Designing a Minibinder Against a Lachnospiraceae Phage Protein

The target is a phage protein from Lachnospiraceae, and its binding site poses a mixed chemical problem. One long helix presents methionine, alanine and leucine among arginine, lysine and glutamine. Beside it, a second helix carries valine, tyrosine and two glycines, with a glutamate close by, and a loop rich in proline and valine borders the site. A binder must cover the greasy patches without stranding the charged and polar groups between them. Every structure and every verdict here is computed; none is measured.

Target sequence: MSELEMNGSIVQLNFGMGFLRRINREVSIPVDGAPGLKEDVGLRYAVGGLLEGDVNTLVNVLYTANTNCEQRVTKDFIDKFIEDETTDIDKVFEDVLGFLKNSNATKKGTISAIENVEKANKLREAKLKAQMEAMA

The starting design is a three-helix minibinder of 78 residues: KTRKEVIREMIEDMIEEAKDVVEGMGDDTSSFAYKYARYIEERLEALLEAVDGGDDQDAILKIIEDINSLFTKLYAAL

Computed backbone of the complex, before any changes:
């Protein structure tokens, strides 16, 4: 069980099997249906969103992890936390990624997603930089 | 190379990248990765038509940034 302070309250976060099943079932995909989703696709997709700083992904991960806890908060409560200008949003992303890396249910999928992105981004970043410089 | 030519090359390179993911999936055409890579490819092909049609280059570059974010989610999920 992990926790974060939100809006002056300690919010419990459970990154266990319930979270894993829920995140893999509830992935929003911009294409028509995706029958045959492989195990952990939703988790890996969410990790990609977290790595990109996607705030909607952050809210969904926090809410999903809290839904399996006894003391639940609403999405509006989490939205308020994110919208609060005193919230260190970068630290929240880092903390959530850390929770995902350390939970037995999510650590392998999370680490795999991070490694795939890091490998792909090295090549992509180098190419994009060269192309932007060529526009001089 | 002109700015338009560089933008066109960026989009063409991204199309080839999406096609490589699609081809790497082989017969697994129902998977998330196949469908999402096809979606990215279709977005890029439409964007290439916008370049050739003379659309605003700064708007096109912003869309390229958005598509790069889609690639990150794709690679995370492979």
């Amino acid at each position: 069980m992990s926790e974060l302070e939100m809006n002056g309250s300690i919010v419990q976060l459970n990154f266990g099997m319930g979270f894993l099943r829920r995140i893999n079932r509830e992935v929003s995909i911009p294409v028509d249906g995706a029958p045959g989703l492989k195990e952990d696709v939703g988790l890996r997709y969410a990790v990609g969103g977290l790595l990109e700083g996607d705030v909607n992904t952050l809210v969904n991960v926090l809410y999903t992890a809290n839904t399996n806890c006894e003391q639940r908060v609403t999405k509006d409560f989490i939205d308020k936390f994110i919208e609060d200008e005193t919230t260190d949003i970068d630290k929240v992303f880092e903390d959530v990624l850390g929770f995902l890396k350390n939970s037995n249910a999510t650590k392998k999928g999370t680490i795999s997603a991070i490694e795939n992105v890091e490998k792909a981004n090295k090549l992509r970043e180098a190419k994009l930089k060269a192309q932007m410089e060529a526009m001089a | 190379k002109t700015r338009k030519e560089v933008i066109r090359e960026m989009i063409e390179d991204m199309i080839e990248e999406a096609k490589d993911v699609v081809e790497g999936m082989g017969d697994d055409t129902s998977s998330f990765a196949y469908k999402y890579a096809r979606y990215i490819e279709e977005r890029l092909e439409a964007l290439l038509e916008a370049v050739d049609g003379g659309d605003d280059q700064d708007a096109i570059l912003k869309i390229i940034e958005d598509i790069n974010s889609l690639f990150t989610k794709l690679y995370a999920a492979l």

In the starting model, the binder's helix 1 runs along the target's long helix, with V6 and M10 on Q131 and E17 paired with R124. Helix 2 sets F32, Y36 and Y39 against the loop and Y45. Helix 3 lies between, reaching E52, D54 and R124.

The first step combines Y75T/L78A at the end of the binder's chain. Y75 packs on the target's A120, and its backbone hydrogen-bonds to N116; L78 also makes a backbone hydrogen bond to N116. Annotation for Y75T/L78A: predicted to be strongly affinity-reducing. The model does not place either new side chain reliably. Both mutations remove hydrophobic bulk, which may be the cause, but the pair cannot be separated. The starting design remains the best design so far.

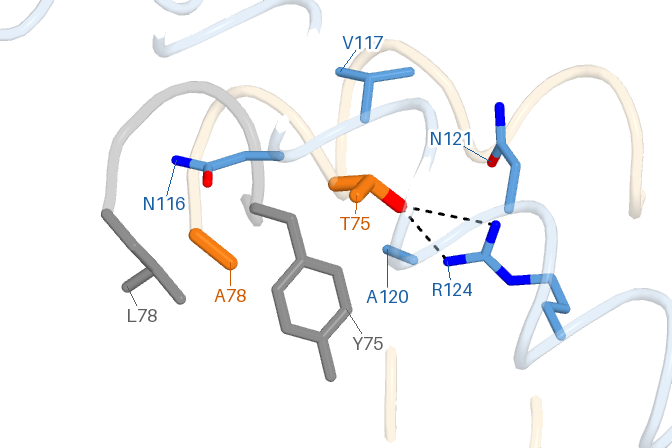
Close-up of Y75T/L78A, with the old side chains in gray, the new ones in orange and the target's N116, V117, A120, N121 and R124 in blue. These views use one predicted model apiece and draw its polar contacts as dashes; the text follows the consensus of the predictions, so the two can differ.

The next step joins K35M, in helix 2, to A76S, in helix 3. K35 lies lightly against the target's loop from V31 to P35, while A76 makes slight contact with R44, G48, A113, N116 and V117. Looking at K35M/A76S, the predicted binding verdict is heavily unfavorable. Neither replacement has a dependable position. Methionine lacks lysine's positive charge, a plausible loss beside the target's D32, though A76S may share the blame. The best design is unchanged.

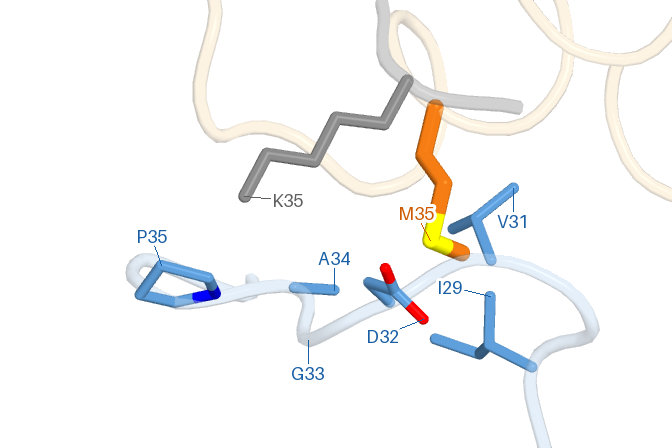
Close-up of K35M, laid onto the earlier design's pose, with the target's I29, V31, D32, G33, A34 and P35.

Now F32L and S69A are tried together. F32, at the start of helix 2, packs on the target's I29, V41 and Y45; S69, in helix 3, packs on E52 and hydrogen-bonds to it. Carrying F32L/S69A, the binder is predicted to bind worse than the best design so far, which is kept. The new contacts are not resolved with confidence. Leucine is greasy but not aromatic, and alanine cannot hydrogen-bond through its side chain, so either change could contribute.

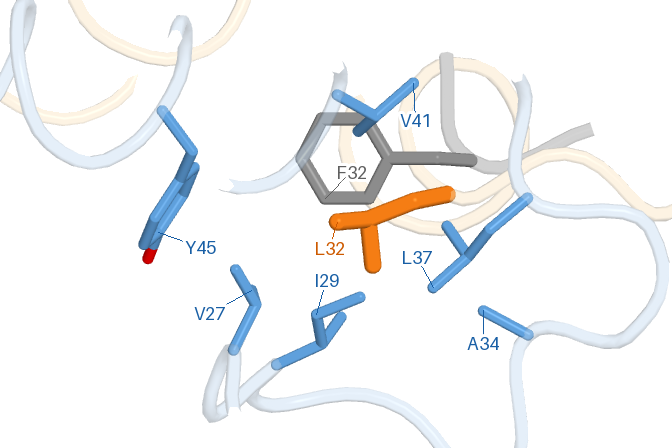
Close-up of F32L, laid onto the earlier design's pose, with the target's V27, I29, A34, L37, V41 and Y45.

F32L returns in the following step, this time with K73V. K73, in helix 3, packs on the target's Y45 and G49 and forms a salt bridge with D54. Basically, F32L/K73V is expected to push binding sharply downward. The model gives no trustworthy placement for either new residue. Valine cannot replace lysine's charge opposite D54, a likely part of the loss, but the two effects remain tangled. The best design stands.

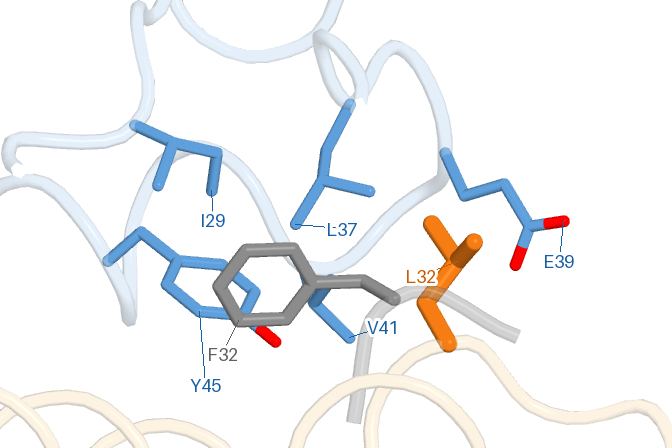
Close-up of F32L, with the target's I29, L37, E39, V41 and Y45.

The next pair is E9T/A77W. E9, in helix 1, only grazes the target's Q131. A77, near the end of helix 3, makes a backbone hydrogen bond to R44. Annotation for E9T/A77W: predicted to be strongly affinity-reducing. The positions of both new side chains are uncertain. Tryptophan is far bulkier than alanine and may not fit, although this pair does not prove it. The best design does not change.

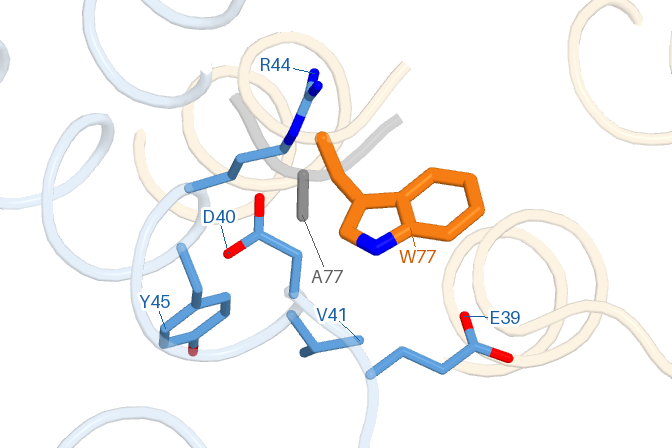
Close-up of A77W, with the target's E39, D40, V41, R44 and Y45.

S31R is tested alone. S31 sits in the loop before helix 2 and has no lasting contact with the target. Looking at S31R, the predicted binding verdict is neutral, so the mutation is not carried forward. R31 forms a salt bridge with the target's E39, and the backbone of F32 gains a hydrogen bond to the same residue. Meanwhile, L78 loses its backbone hydrogen bond to N116. The gains and the loss may roughly cancel.

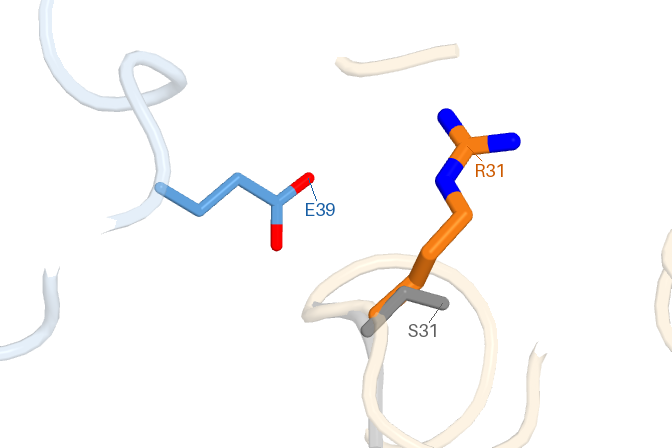
Close-up of S31R, with the target's E39.

F32V is also made alone. As before, F32 packs on the target's I29, V41 and Y45. Carrying F32V, the binder is predicted to bind worse than the best design so far, which stays in place. V32's contacts are not modelled confidently, but valine is smaller than phenylalanine and has no ring, so it probably covers this greasy patch less well.

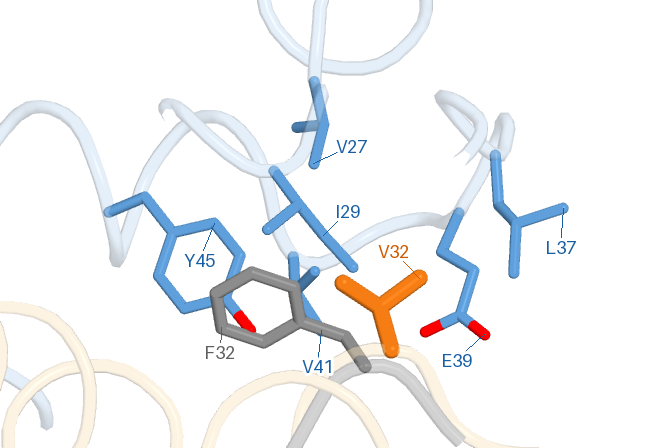
Close-up of F32V, with the target's V27, I29, L37, E39, V41 and Y45.

V6I and A77L come next, as a pair. V6, in helix 1, packs on the target's Q131 and M135, and A77 offers R44 its backbone hydrogen bond. Basically, V6I/A77L is expected to push binding upward, and both mutations are carried forward in the new best design. I6 keeps its old contacts and adds A134, while L77 packs on V41 and Y45. M10 gains L128 and M132, and L61 gains M135. The backbone hydrogen bonds from Y75 and L78 to N116 disappear. Added hydrophobic contact probably outweighs those losses, but the pair does not show which mutation matters more.

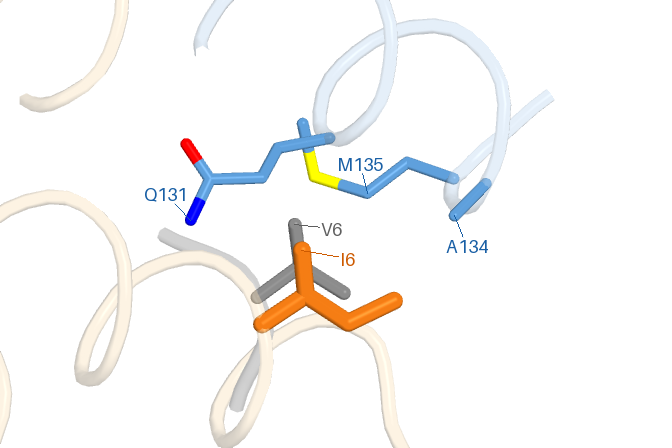
Close-up of V6I, with the target's Q131, A134 and M135.

On this new background, S69V is joined to L78M. S69 still packs on and hydrogen-bonds to the target's E52, and L78 now makes only slight contact with R44 and N116. Annotation for S69V/L78M: predicted to be strongly affinity-reducing. Neither new residue is placed with confidence. Valine's side chain cannot hydrogen-bond to E52, which may explain part of the drop. The best design is retained.

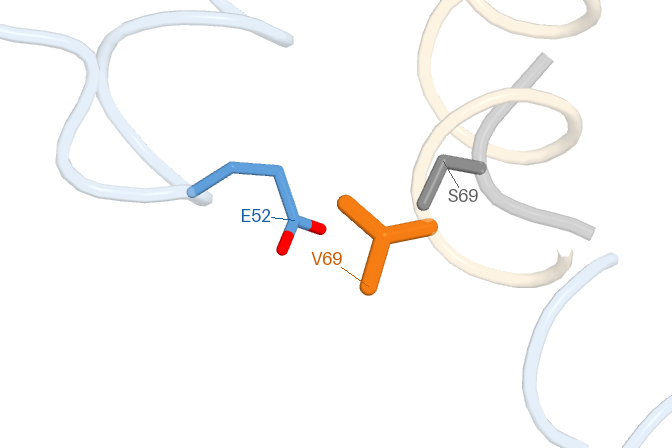
Close-up of S69V, with the target's E52.

D13T is a single mutation in the middle of helix 1. D13 packs on the target's K127, forms a salt bridge with it and hydrogen-bonds to Q131. Looking at D13T, the predicted binding verdict is unfavorable, and the best design is kept. T13 has only faint contact with K127 and Q131, and M10 no longer packs on M132. Threonine has no charge to pair with lysine, the likeliest reason for the decline.

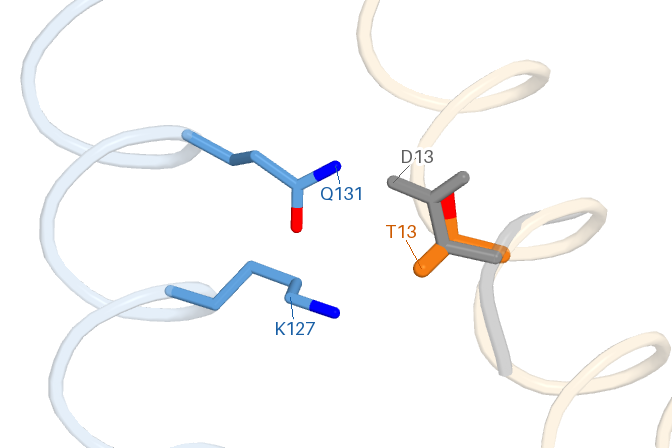
Close-up of D13T, with the target's K127 and Q131.

The next step combines Y39H with F71M. Y39, in helix 2, packs on the target's P30 and V31; F71, in helix 3, packs on R124. Carrying Y39H/F71M, the binder is predicted to bind far worse than the best design so far, which is unchanged. The new contacts cannot be read reliably. Histidine is smaller and more polar than tyrosine, and methionine lacks an aromatic ring, so both sites are suspects.

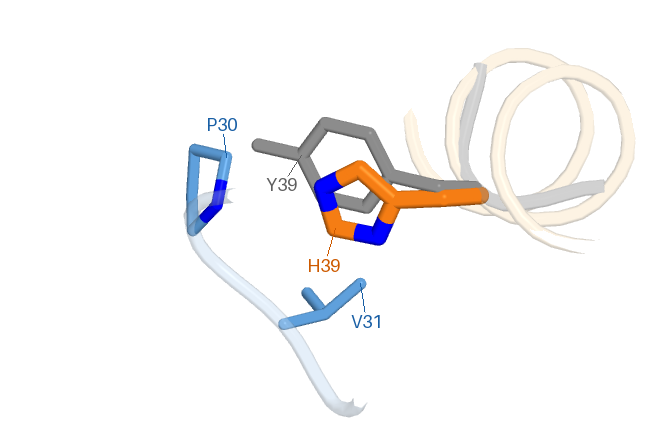
Close-up of Y39H, laid onto the earlier design's pose, with the target's P30 and V31.

E9R and S69D follow together. E9 still only brushes the target's Q131, and S69 keeps its packing and hydrogen bond at E52. Basically, E9R/S69D is expected to push binding sharply downward. Neither new side chain has a firm modelled position. Aspartate would bring a negative charge towards the negative E52, so repulsion is a reasonable suspicion, though E9R is not ruled out. The best design remains.

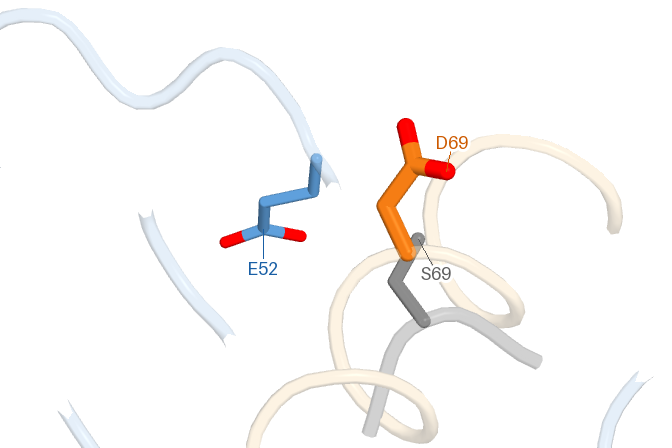
Close-up of S69D, with the target's E52.

Y39L tests position 39 alone. Y39 packs on the target's P30 and V31, and leucine would keep the greasy character but not the ring. Annotation for Y39L: predicted to be strongly affinity-reducing. The best design holds its place. L39's contacts are not resolved, but the loss of tyrosine's larger aromatic surface is a plausible cause.

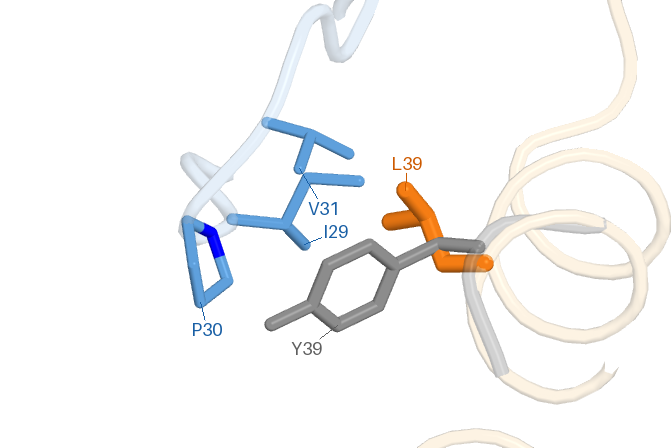
Close-up of Y39L, laid onto the earlier design's pose, with the target's I29, P30 and V31.

F32V appears again, now with Y75N. F32 packs on the target's I29, V41 and Y45, and Y75 on V117 and A120. Looking at F32V/Y75N, the predicted binding verdict is heavily unfavorable, and the best design is not replaced. The model is unsure of both new side chains. Each mutation trades an aromatic ring for something smaller, so hydrophobic cover is probably lost, in shares that cannot be divided.

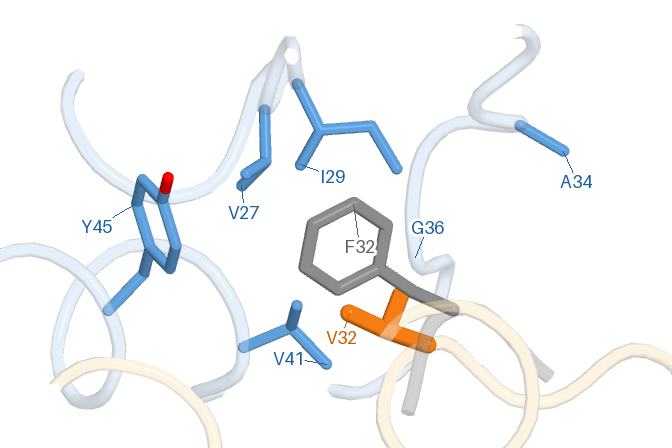
Close-up of F32V, laid onto the earlier design's pose, with the target's V27, I29, A34, G36, V41 and Y45.

K73Y is made alone. K73 packs on the target's Y45 and G48 and holds a salt bridge with D54. Carrying K73Y, the binder is predicted to bind far better than the best design so far, so the mutation is carried forward. Y73 gives up the salt bridge but packs on Y45, G48, G49 and E52. Elsewhere, the backbone of S30 hydrogen-bonds to the backbone of A34, and F32 reaches G33 and P35. A broad aromatic ring probably suits this surface of tyrosine and glycines better than lysine's slim, charged chain.

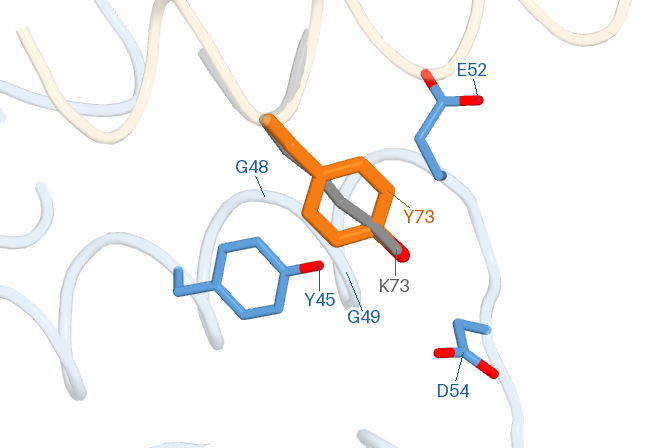
Close-up of K73Y, with the target's Y45, G48, G49, E52 and D54.

F71L is the next single mutation. F71 packs on the target's R124. Basically, F71L is expected to push binding sharply downward, and the best design stays. L71 still packs on R124, so that contact alone does not explain the result. The S30 backbone hydrogen bond to A34 is lost, as are the packing of F32 on A34 and of K35 on V31. Leucine also lacks the aromatic face that can sit well against arginine's charge, a possible factor.

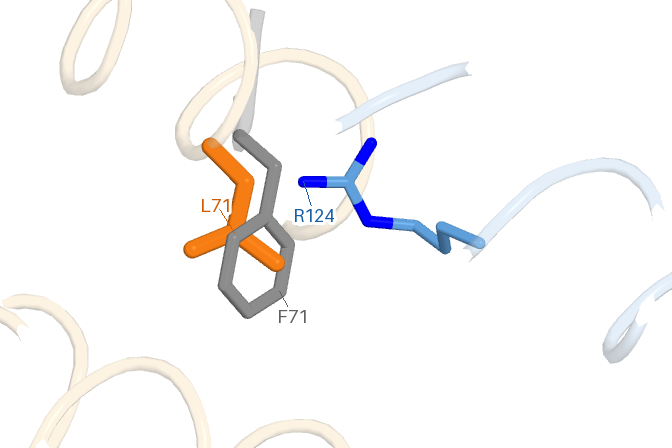
Close-up of F71L, with the target's R124.

One more pair is F32V/L61F. F32 now packs on the target's I29, G33, A34, P35 and V41 and shares a backbone hydrogen bond with A34; L61, in helix 3, packs on M135. Annotation for F32V/L61F: predicted to be strongly affinity-reducing. V32 keeps the backbone hydrogen bond but loses A34 and P35 from its packing, while F61 still packs on M135. M10 loses M132, and N68 loses its hydrogen bond to E125 and its packing on L128. Valine's smaller surface may account for part of this, but the pair leaves the shares open.

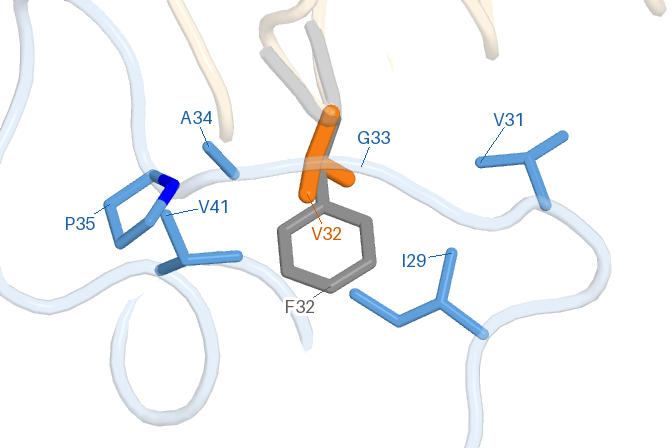
Close-up of F32V, with the target's I29, V31, G33, A34, P35 and V41.

The best design overall is therefore the one that carries V6I, A77L and K73Y, predicted to bind far better than the start: KTRKEIIREMIEDMIEEAKDVVEGMGDDTSSFAYKYARYIEERLEALLEAVDGGDDQDAILKIIEDINSLFTYLYALL

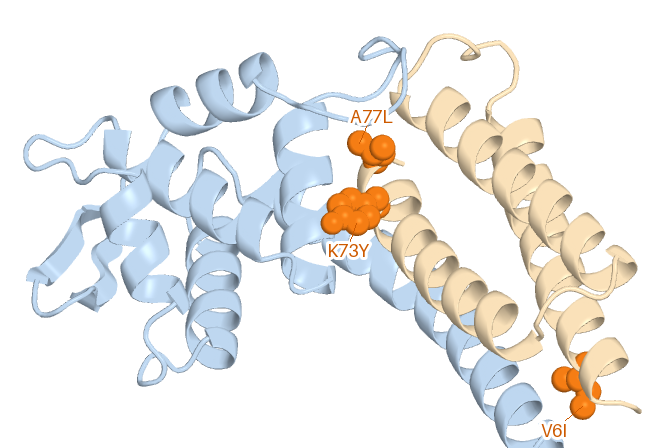
The whole final complex, with the target in pale blue, the binder in pale orange and the side chains that differ from the start as orange spheres.

What does this target want from a binder? Against its loop and neighboring helix, the predictions favor aromatic side chains at 32 and 39: F32V and Y39L each lose ground alone. They also favor an aromatic at 73, where tyrosine spreads over Y45 and the glycines, and at 71, beside R124, although the contacts only partly explain that preference. Tyrosine at 75 looks worth keeping, but it was changed only in pairs.

Along the target's long helix, the predictions favor a greasy residue at 6, near Q131, A134 and M135, and a negative charge at 13, opposite K127. Isoleucine at 6 and leucine at 77 succeed together, so their separate worth is unknown; tryptophan at 77 appears only in a losing pair. Serine at 69 seems suited to E52, since alanine, valine and aspartate all appear in weaker designs, though never alone. K35, near D32, deserves similar caution.

The predictions advise against shrinking the aromatic residues or removing the charge at 13. They also suggest that a new salt bridge is no guarantee of a gain, since S31R forms one with E39 and leaves predicted binding about where it was.